# Substitutions in a minibinder against a plant SKP1-like protein

The surface covered by the starting binder lies mostly in the C-terminal half of the target, an SKP1-like protein from Pentapetalae. It is largely helical, with exposed hydrophobic side chains flanked by charged and polar ones. The 87-residue minibinder meets it mainly through helices 1 and 3.

Target sequence: MSSTRKITLKSSDGETFEVDEAVALESQTIKHMIEDDCADSGIPLPNVTSKILAKVIEYCKKHVDAAAAEEKPNEDELKSWDSEFVKVDQATLFDLILAANYLNIKNLLDLTCQTVADMIKGKTPEEIRKTFNIKNDFSPEEEEEVRRENQWAFE

Starting binder: QPYFFFNEYYYDPEYMYKIRALLAIIFALKFEVRDHFPDIDEKKKKRLLSFLDSLEEKAINGKKSEFGYILQDLEGIIFFLSILESQ

The two are predicted to dock like this:
């Protein structure tokens, strides 16, 4: 008999979300809290804002529903949904990666990491700085010394 | 909140955005190293992942002046992986 248990999640900015246990179990972090009986008064998620948690729940629910459907969507349909899911601004994408890592949601982490990896692929350092809107604030001399100290990691 | 509160810098939204970008790049590179380079032996994979773990710690706990060092190391890893991919 399937479970109808609801799990309450509390975002870092204080909003509460009630989700089916199956959806919550997509997160290994939340799963461990449930197994330790730490879910009765709500599970606080101090590293995840309500905006990001809502998107995480949307992803997890879609995948739980797809797995449970009597007629499952074909692989391409779910992949297309995932592709649309990550069409978000960069700040949201970065926060989704961080949330997926914190919550240990492997398939969401893989999807968002692949998205960022695709943005990096084939780019020069200058192109990466432009793509991610970041800049180097470090002197050329310090840069050379740091690279020498870490060269062994590449062999 | 660990990713949003870095000592004296947590009130600097431009810096905090850059730290989130670095962390996203680090996680994407760990993903790439684990799953997308079968030709890297397990010893080198462990060294690369350990190095990326150290950069993650520096990004979370480091000073603003260390940002450029972390970025340089990540760019070096990206370049190294791009060479392996082209082979």
């Amino acid at each position: 008999m399937s479970s109808t248990r609801k799990i309450t999640l509390k975002s870092s900015d204080g909003e509460t979300f009630e989700v089916d246990e199956a959806v919550a179990l997509e997160s290994q972090t939340i799963k461990h809290m449930i197994e330790d009986d730490c879910a009765d008064s709500g599970i606080p998620l101090p590293n995840v804002t309500s905006k990001i948690l809502a998107k995480v729940i949307e992803y997890c629910k879609k995948h739980v529903d797809a797995a449970a459907a009597e007629e499952k969507p074909n692989e391409d349909e779910l992949k297309s949904w995932d592709s649309e899911f990550v069409k978000v601004d960069q700040a949201t994408l970065f926060d989704l990666i961080l949330a997926a890592n914190y919550l240990n949601i492997k398939n969401l982490l893989d999807l968002t990491c692949q998205t960022v990896a695709d943005m990096i692929k084939g780019k020069t350092p200058e192109e990466i700085r432009k793509t991610f809107n970041i800049k180097n604030d470090f002197s050329p001399e310090e840069e050379e010394e740091v690279r020498r100290e870490n060269q062994w990691a590449f062999e | 909140q660990p990713y949003f509160f870095f000592n004296e810098y947590y009130y600097d939204p431009e810096y905090m955005y850059k730290i989130r970008a670095l962390l996203a790049i680090i996680f994407a590179l760990k993903f790439e190293v684990r799953d997308h380079f079968p030709d890297i032996d397990e010893k080198k994979k462990k060294r690369l992942l350990s190095f990326l773990d150290s950069l993650e710690e520096k990004a979370i706990n480091g000073k603003k002046s260390e940002f450029g060092y972390i970025l340089q190391d990540l760019e070096g890893i990206i370049f190294f992986l791009s060479i392996l991919e082209s082979q």

Every structure and every effect on binding described here comes from computation, not experiment. All substitutions are in the binder, and each design is built on and compared with the current lead, initially the starting sequence.

## Design 1: F27Y and G68P

Predicted binding is reduced by F27Y with G68P. In helix 1, Y27 keeps the phenylalanine's contacts with target I97, L98 and N101 and adds a hydrogen bond to N101. In helix 3, P68 grazes target N136, where glycine grazed F138. These contacts do not explain the decline, though proline may strain the helix. Neither substitution is kept.

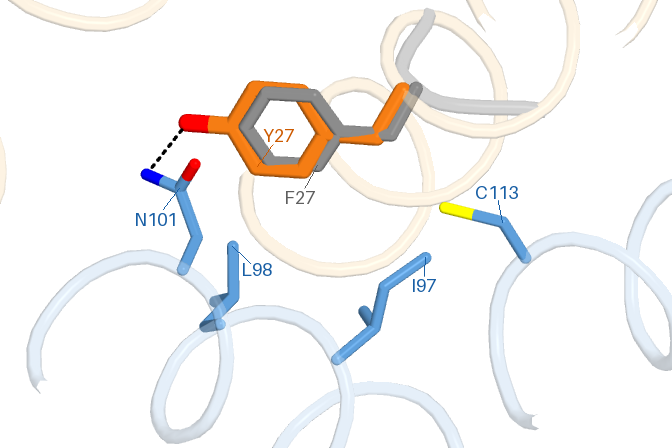
F27Y near target I97, L98 and N101, with the old binder laid onto the new pose, the old side chain gray, the new one orange and target residues blue. Each close-up shows one of several predicted models, with close polar atoms joined by dashes; the text goes by what most predictions agree on, which may be fewer bonds.

## Design 2: D73S and S82N

D73S and S82N, both in helix 3, are together predicted to be beneficial. Position 73 has no persistent target contact before or after. S82 also had none, but N82 rests against target G122 and hydrogen bonds to the backbone of G122 and K123. An amide suits exposed loop backbone and plausibly explains the gain, although D73S may contribute. This design becomes the current lead.

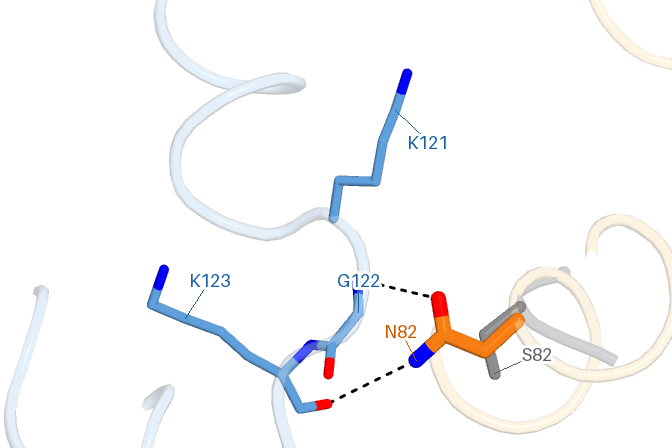
S82N beside target K121, G122 and K123.

## Design 3: Y3V and A28F

The pairing of Y3V and A28F is predicted to be severely damaging. No reliable pose emerges, so the new contacts are unknown. Y3, in the N-terminal loop, only brushed target N47, whereas A28 in helix 1 fitted against target C113, V116 and A117. A phenyl ring probably cannot fit there. Both substitutions are dropped.

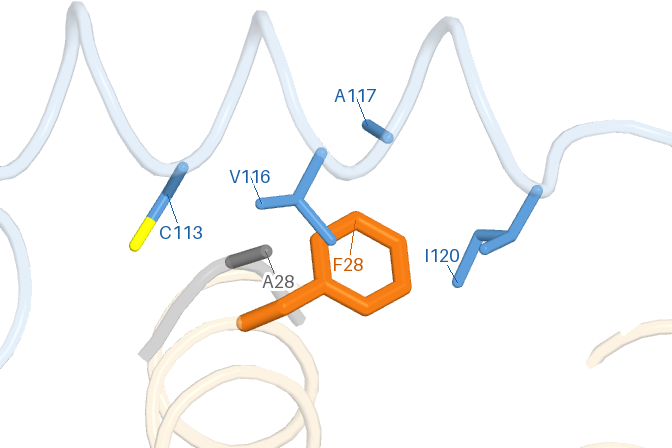
A28F with target C113, V116, A117 and I120.

## Design 4: Y17F and E32F

With Y17F and E32F in helix 1, predicted binding is much weaker. Y17 hydrogen bonded to target Q90 and the F132 backbone while contacting A91 and F94; F17, lacking the hydroxyl, keeps only A91. F32 scarcely reaches target A117, against which glutamate lay, and binder A28 loses A117 too. Either polar group may matter, and the current lead stands.

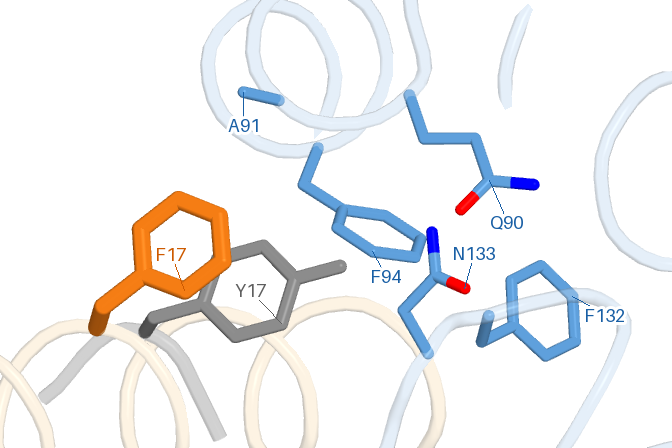
Y17F among target Q90, A91, F94 and F132.

## Design 5: R20M and A21W

R20M plus A21W is computed to be highly unfavorable, and the complex cannot be modelled with confidence. In helix 1, R20 formed a salt bridge with target D95 and lay against L98, while A21 touched target F94. Methionine cannot supply the charge, and tryptophan may be too bulky. Neither is carried forward.

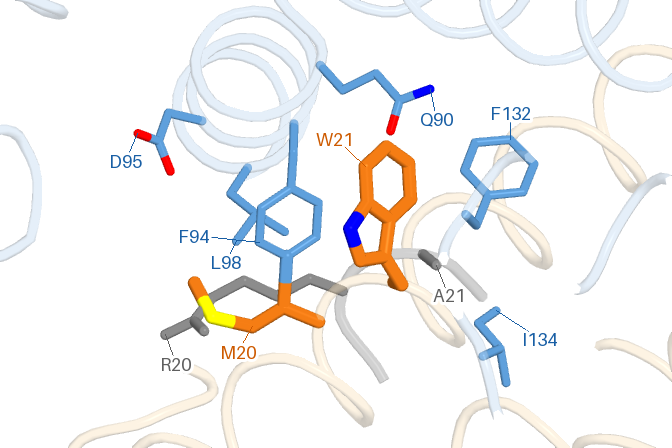
A21W and R20M near target F94, D95, L98, F132 and I134.

## Design 6: A21L, L29N and E75M

Predicted binding is sharply reduced when A21L, L29N and E75M are combined. The pose shifts, and L21 reaches beyond target F94 to F132 and I134. In helix 3, M75 touches target P125 and I128 but gives up glutamate's salt bridge to R129. Position 29 in helix 1 has no lasting target contact either way, though asparagine could destabilize the helix. These possible costs may outweigh the added packing, and the set is discarded.

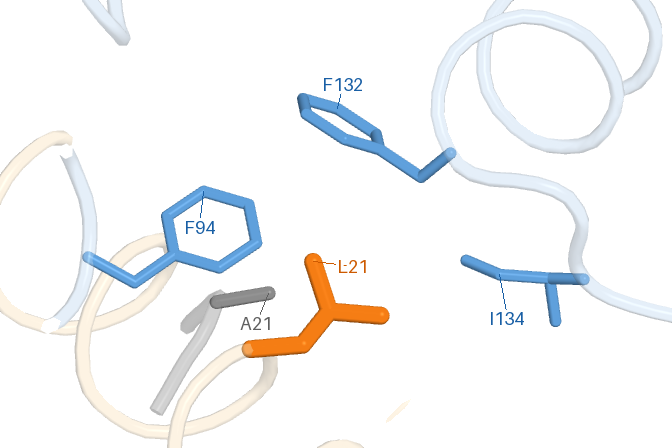
A21L with target F94, F132 and I134.

## Design 7: R20K, A21L and G76Q

Together, R20K, A21L and G76Q are predicted to be advantageous. K20 preserves the salt bridge to target D95 and the contact with L98. L21 again fills the hydrophobic patch of target F94, F132 and I134. In helix 3, where glycine made no stable contact, Q76 lies against target V146, R147 and F154 and hydrogen bonds to N150.

The pose shifts and helix 2 engages the target's C-terminus: binder R47 meets W152 and the E155 backbone, and binder L48 meets F154. Some contacts go, including binder Y17's bond to the target F132 backbone. The broader interface probably explains the gain, though no substitution can be credited alone. Leucine is evidently acceptable at 21, which points toward L29N or E75M as the trouble in design 6. All three substitutions enter the current lead.

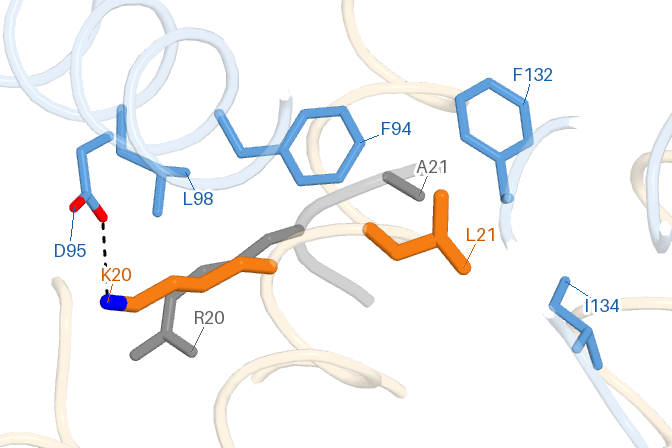
R20K and A21L with target F94, D95, L98, F132 and I134.

## Design 8: Y3M, F4D and Y11S

Y3M, F4D and Y11S leave predicted binding essentially unchanged. These loop positions make no sustained target contact before or after, so their aromatic rings appear dispensable for the interface. The current lead is retained.

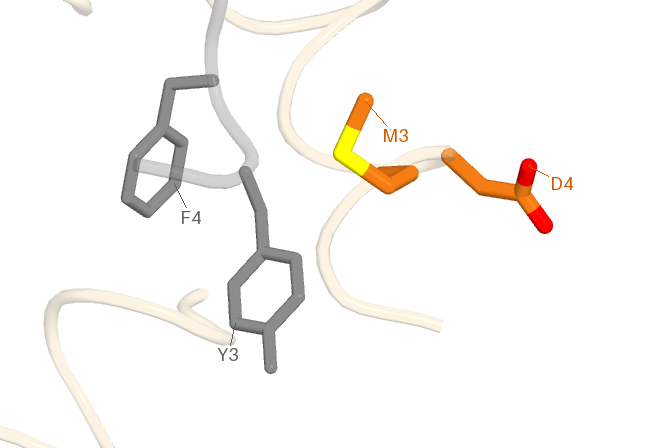
Y3M and F4D, with the old binder laid onto the new pose and no target residue close enough to draw.

## Design 9: L71V, I78F and F80Q

The helix 3 set L71V, I78F and F80Q is predicted to be strongly deleterious. The shorter V71 keeps target I134 but loses F138. F78 adds target K121 and K123 to isoleucine's I120 and I128, while Q80 replaces an aromatic partner of target F154 with a polar one. Binder Q76 also loses its bond to target N150. Poorer hydrophobic fit is a likely cause, and none of the three is kept.

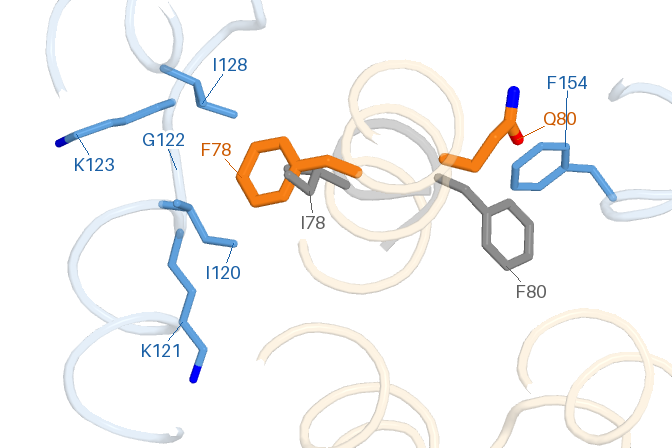
I78F and F80Q near target I120, K121, K123, I128 and F154.

## Design 10: L71R, E75D and I77V

Predicted binding is weaker with L71R, E75D and I77V, all in helix 3. R71 retains target I134 and bonds to the K135 backbone, but loses F138. D75 preserves the contact with target P125 and the R129 salt bridge, and V77 still meets target F154. A charge at hydrophobic position 71, or shorter reach at 75 and 77, could be responsible. The current lead stays.

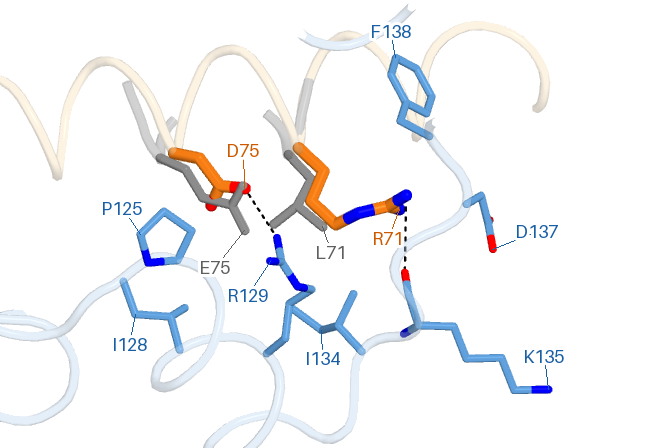
L71R and E75D near target P125, R129, I134, K135 and F138.

## Design 11: Y3M and F79E

Y3M with F79E is predicted to be neutral. M3 now touches target N47. In helix 3, where phenylalanine had no regular partner, E79 contacts target P125 and forms a salt bridge with R147. Binder L71 and Q72 lose target F138 and V146 respectively, perhaps offsetting this. The pair is not adopted.

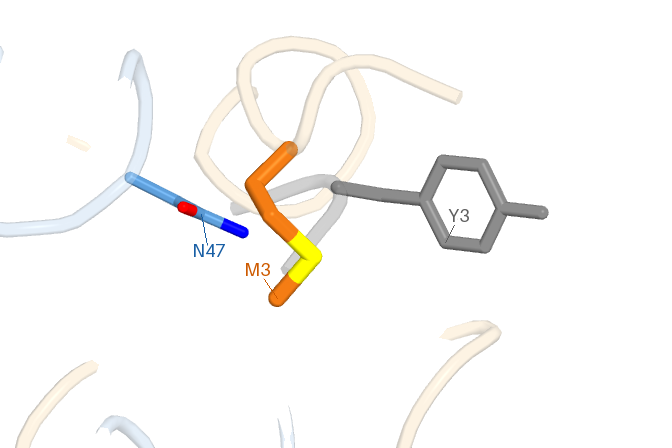
Y3M beside target N47.

## Design 12: I40M and F79E

I40M and F79E are predicted to be tolerated, without clear gain. Loop position 40 stays out of steady contact. E79 again meets target P125 and R147, with the same losses at binder L71 and Q72. An exposed salt bridge may barely repay the cost of shedding water. The current lead is unaltered.

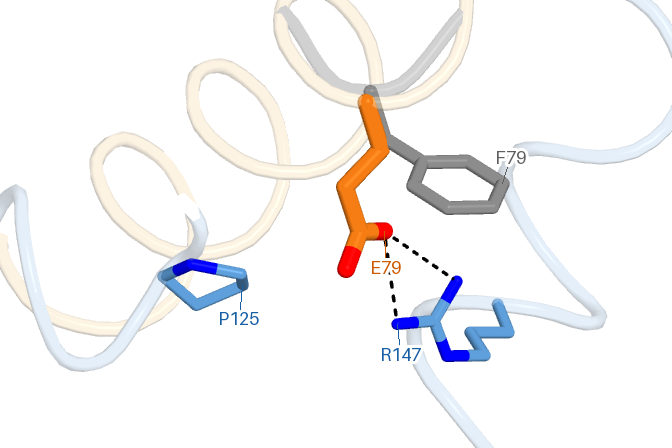
F79E with target P125 and R147.

## Design 13: Q1S and Y3M

Predicted binding is about the same after Q1S and Y3M. Neither loop position holds a target contact before or after, so M3's touch on target N47 in design 11 looks incidental. Neither change is retained.

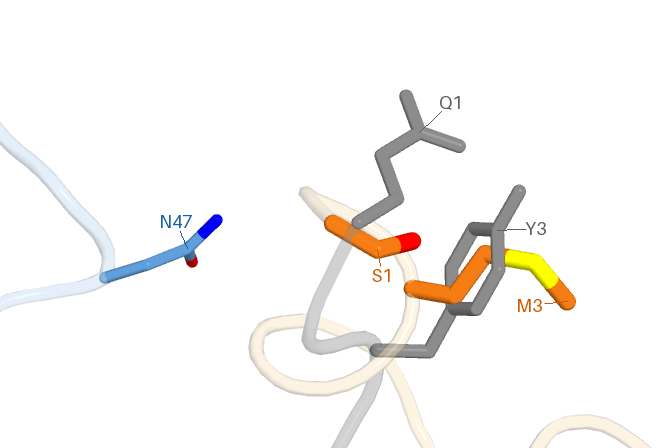
Y3M and Q1S with target N47.

## Design 14: K20L and E32Y

K20L combined with E32Y is computed to be very unfavorable. L20 keeps target L98 but cannot pair with D95. E32, which in the current lead contacts target A117 and forms a salt bridge with K121, becomes a tyrosine that only skims both. Binder E85 pairs with K121 instead, apparently without compensating. As in designs 4 and 5, lost charge on helix 1 is a plausible cause. Both substitutions are dropped.

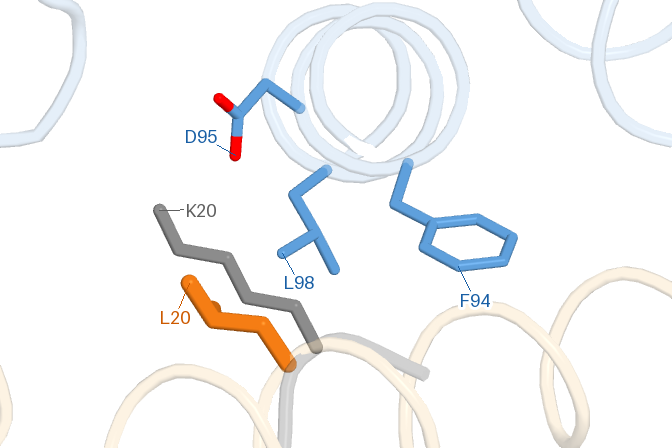
K20L near target F94, D95 and L98.

## Design 15: F27L and F51L

F27L and F51L are together predicted to be neutral. L27 keeps target I97 and N101 but loses L98. In helix 2, L51 retains phenylalanine's contacts with target N150, W152, A153 and F154. Both sites seem content with a hydrophobic side chain that is not aromatic. The current lead remains.

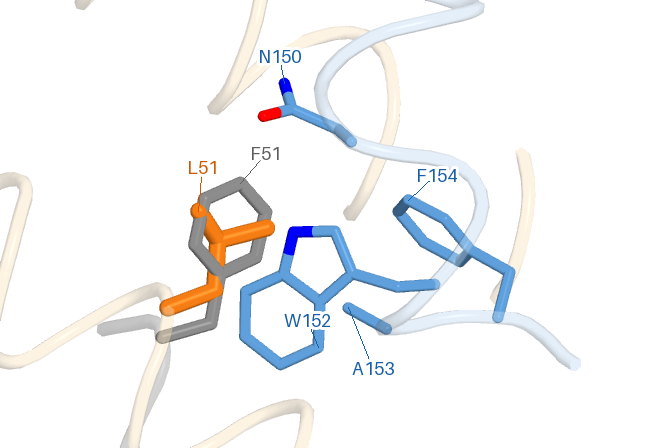
F51L against target N150, W152, A153 and F154.

## Design 16: L29F and G68E

Predicted binding is greatly reduced by L29F and G68E. In the current lead, L29 contacts target I120; F29 does not. E68 gains packing on target F138 and a salt bridge to R129, but sits near the like-charged D137. Helix 2 also rearranges, with binder R47, L48 and F51 losing target E155, F154 and N150 respectively. Repulsion or disturbed packing could explain the drop, and neither substitution is kept.

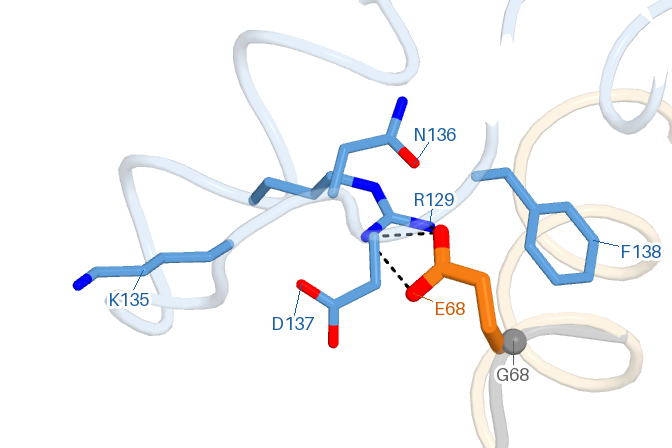
G68E near target R129, D137 and F138.

## The resulting binder

Design 7 is the best overall, carrying R20K, A21L, D73S, G76Q and S82N. Its predicted binding is far stronger than that of the start, and its interface is modelled with confidence.

Final binder: QPYFFFNEYYYDPEYMYKIKLLLAIIFALKFEVRDHFPDIDEKKKKRLLSFLDSLEEKAINGKKSEFGYILQSLEQIIFFLNILESQ

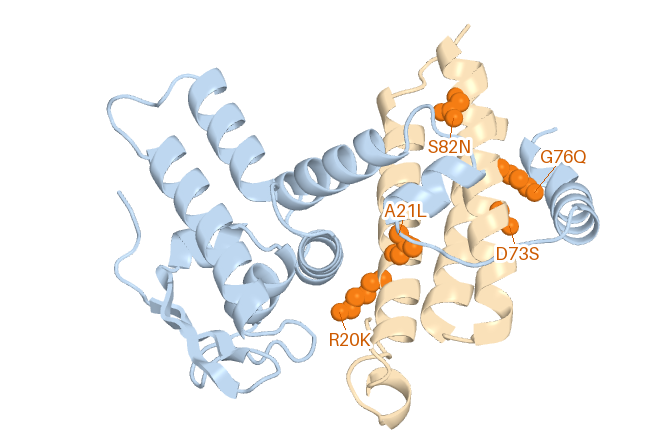
The whole final complex, with the target pale blue, the binder pale orange and side chains that differ from the start as orange spheres.

## What the target wants

Because the substitutions come in groups, preferences at single positions are inferences. On binder helix 1, the predictions favor tyrosine at 17 for target Q90, a positive charge at 20 for D95, and glutamate at 32 for K121. Between these, they favor leucine at 21 and 29, phenylalanine or leucine at 27, and a small residue at 28.

On helix 3, they favor hydrophobic L71, I77, I78 and F80, with E75 paired to target R129. Polar side chains suit the hydrogen-bonding sites: binder S73 and Q76 reach target N150, and binder N82 reaches the G122 and K123 backbone. Helix 2 covers the target's C-terminus through R47, L48 and either phenylalanine or leucine at 51.

The predictions argue against very bulky rings at binder positions 21 and 28, uncharged replacements at 20, 32 and 75, and proline or glutamate at 68. Changes tried in the binder's loops and at 79 bring no predicted gain, and an added hydrogen bond or salt bridge does not ensure one.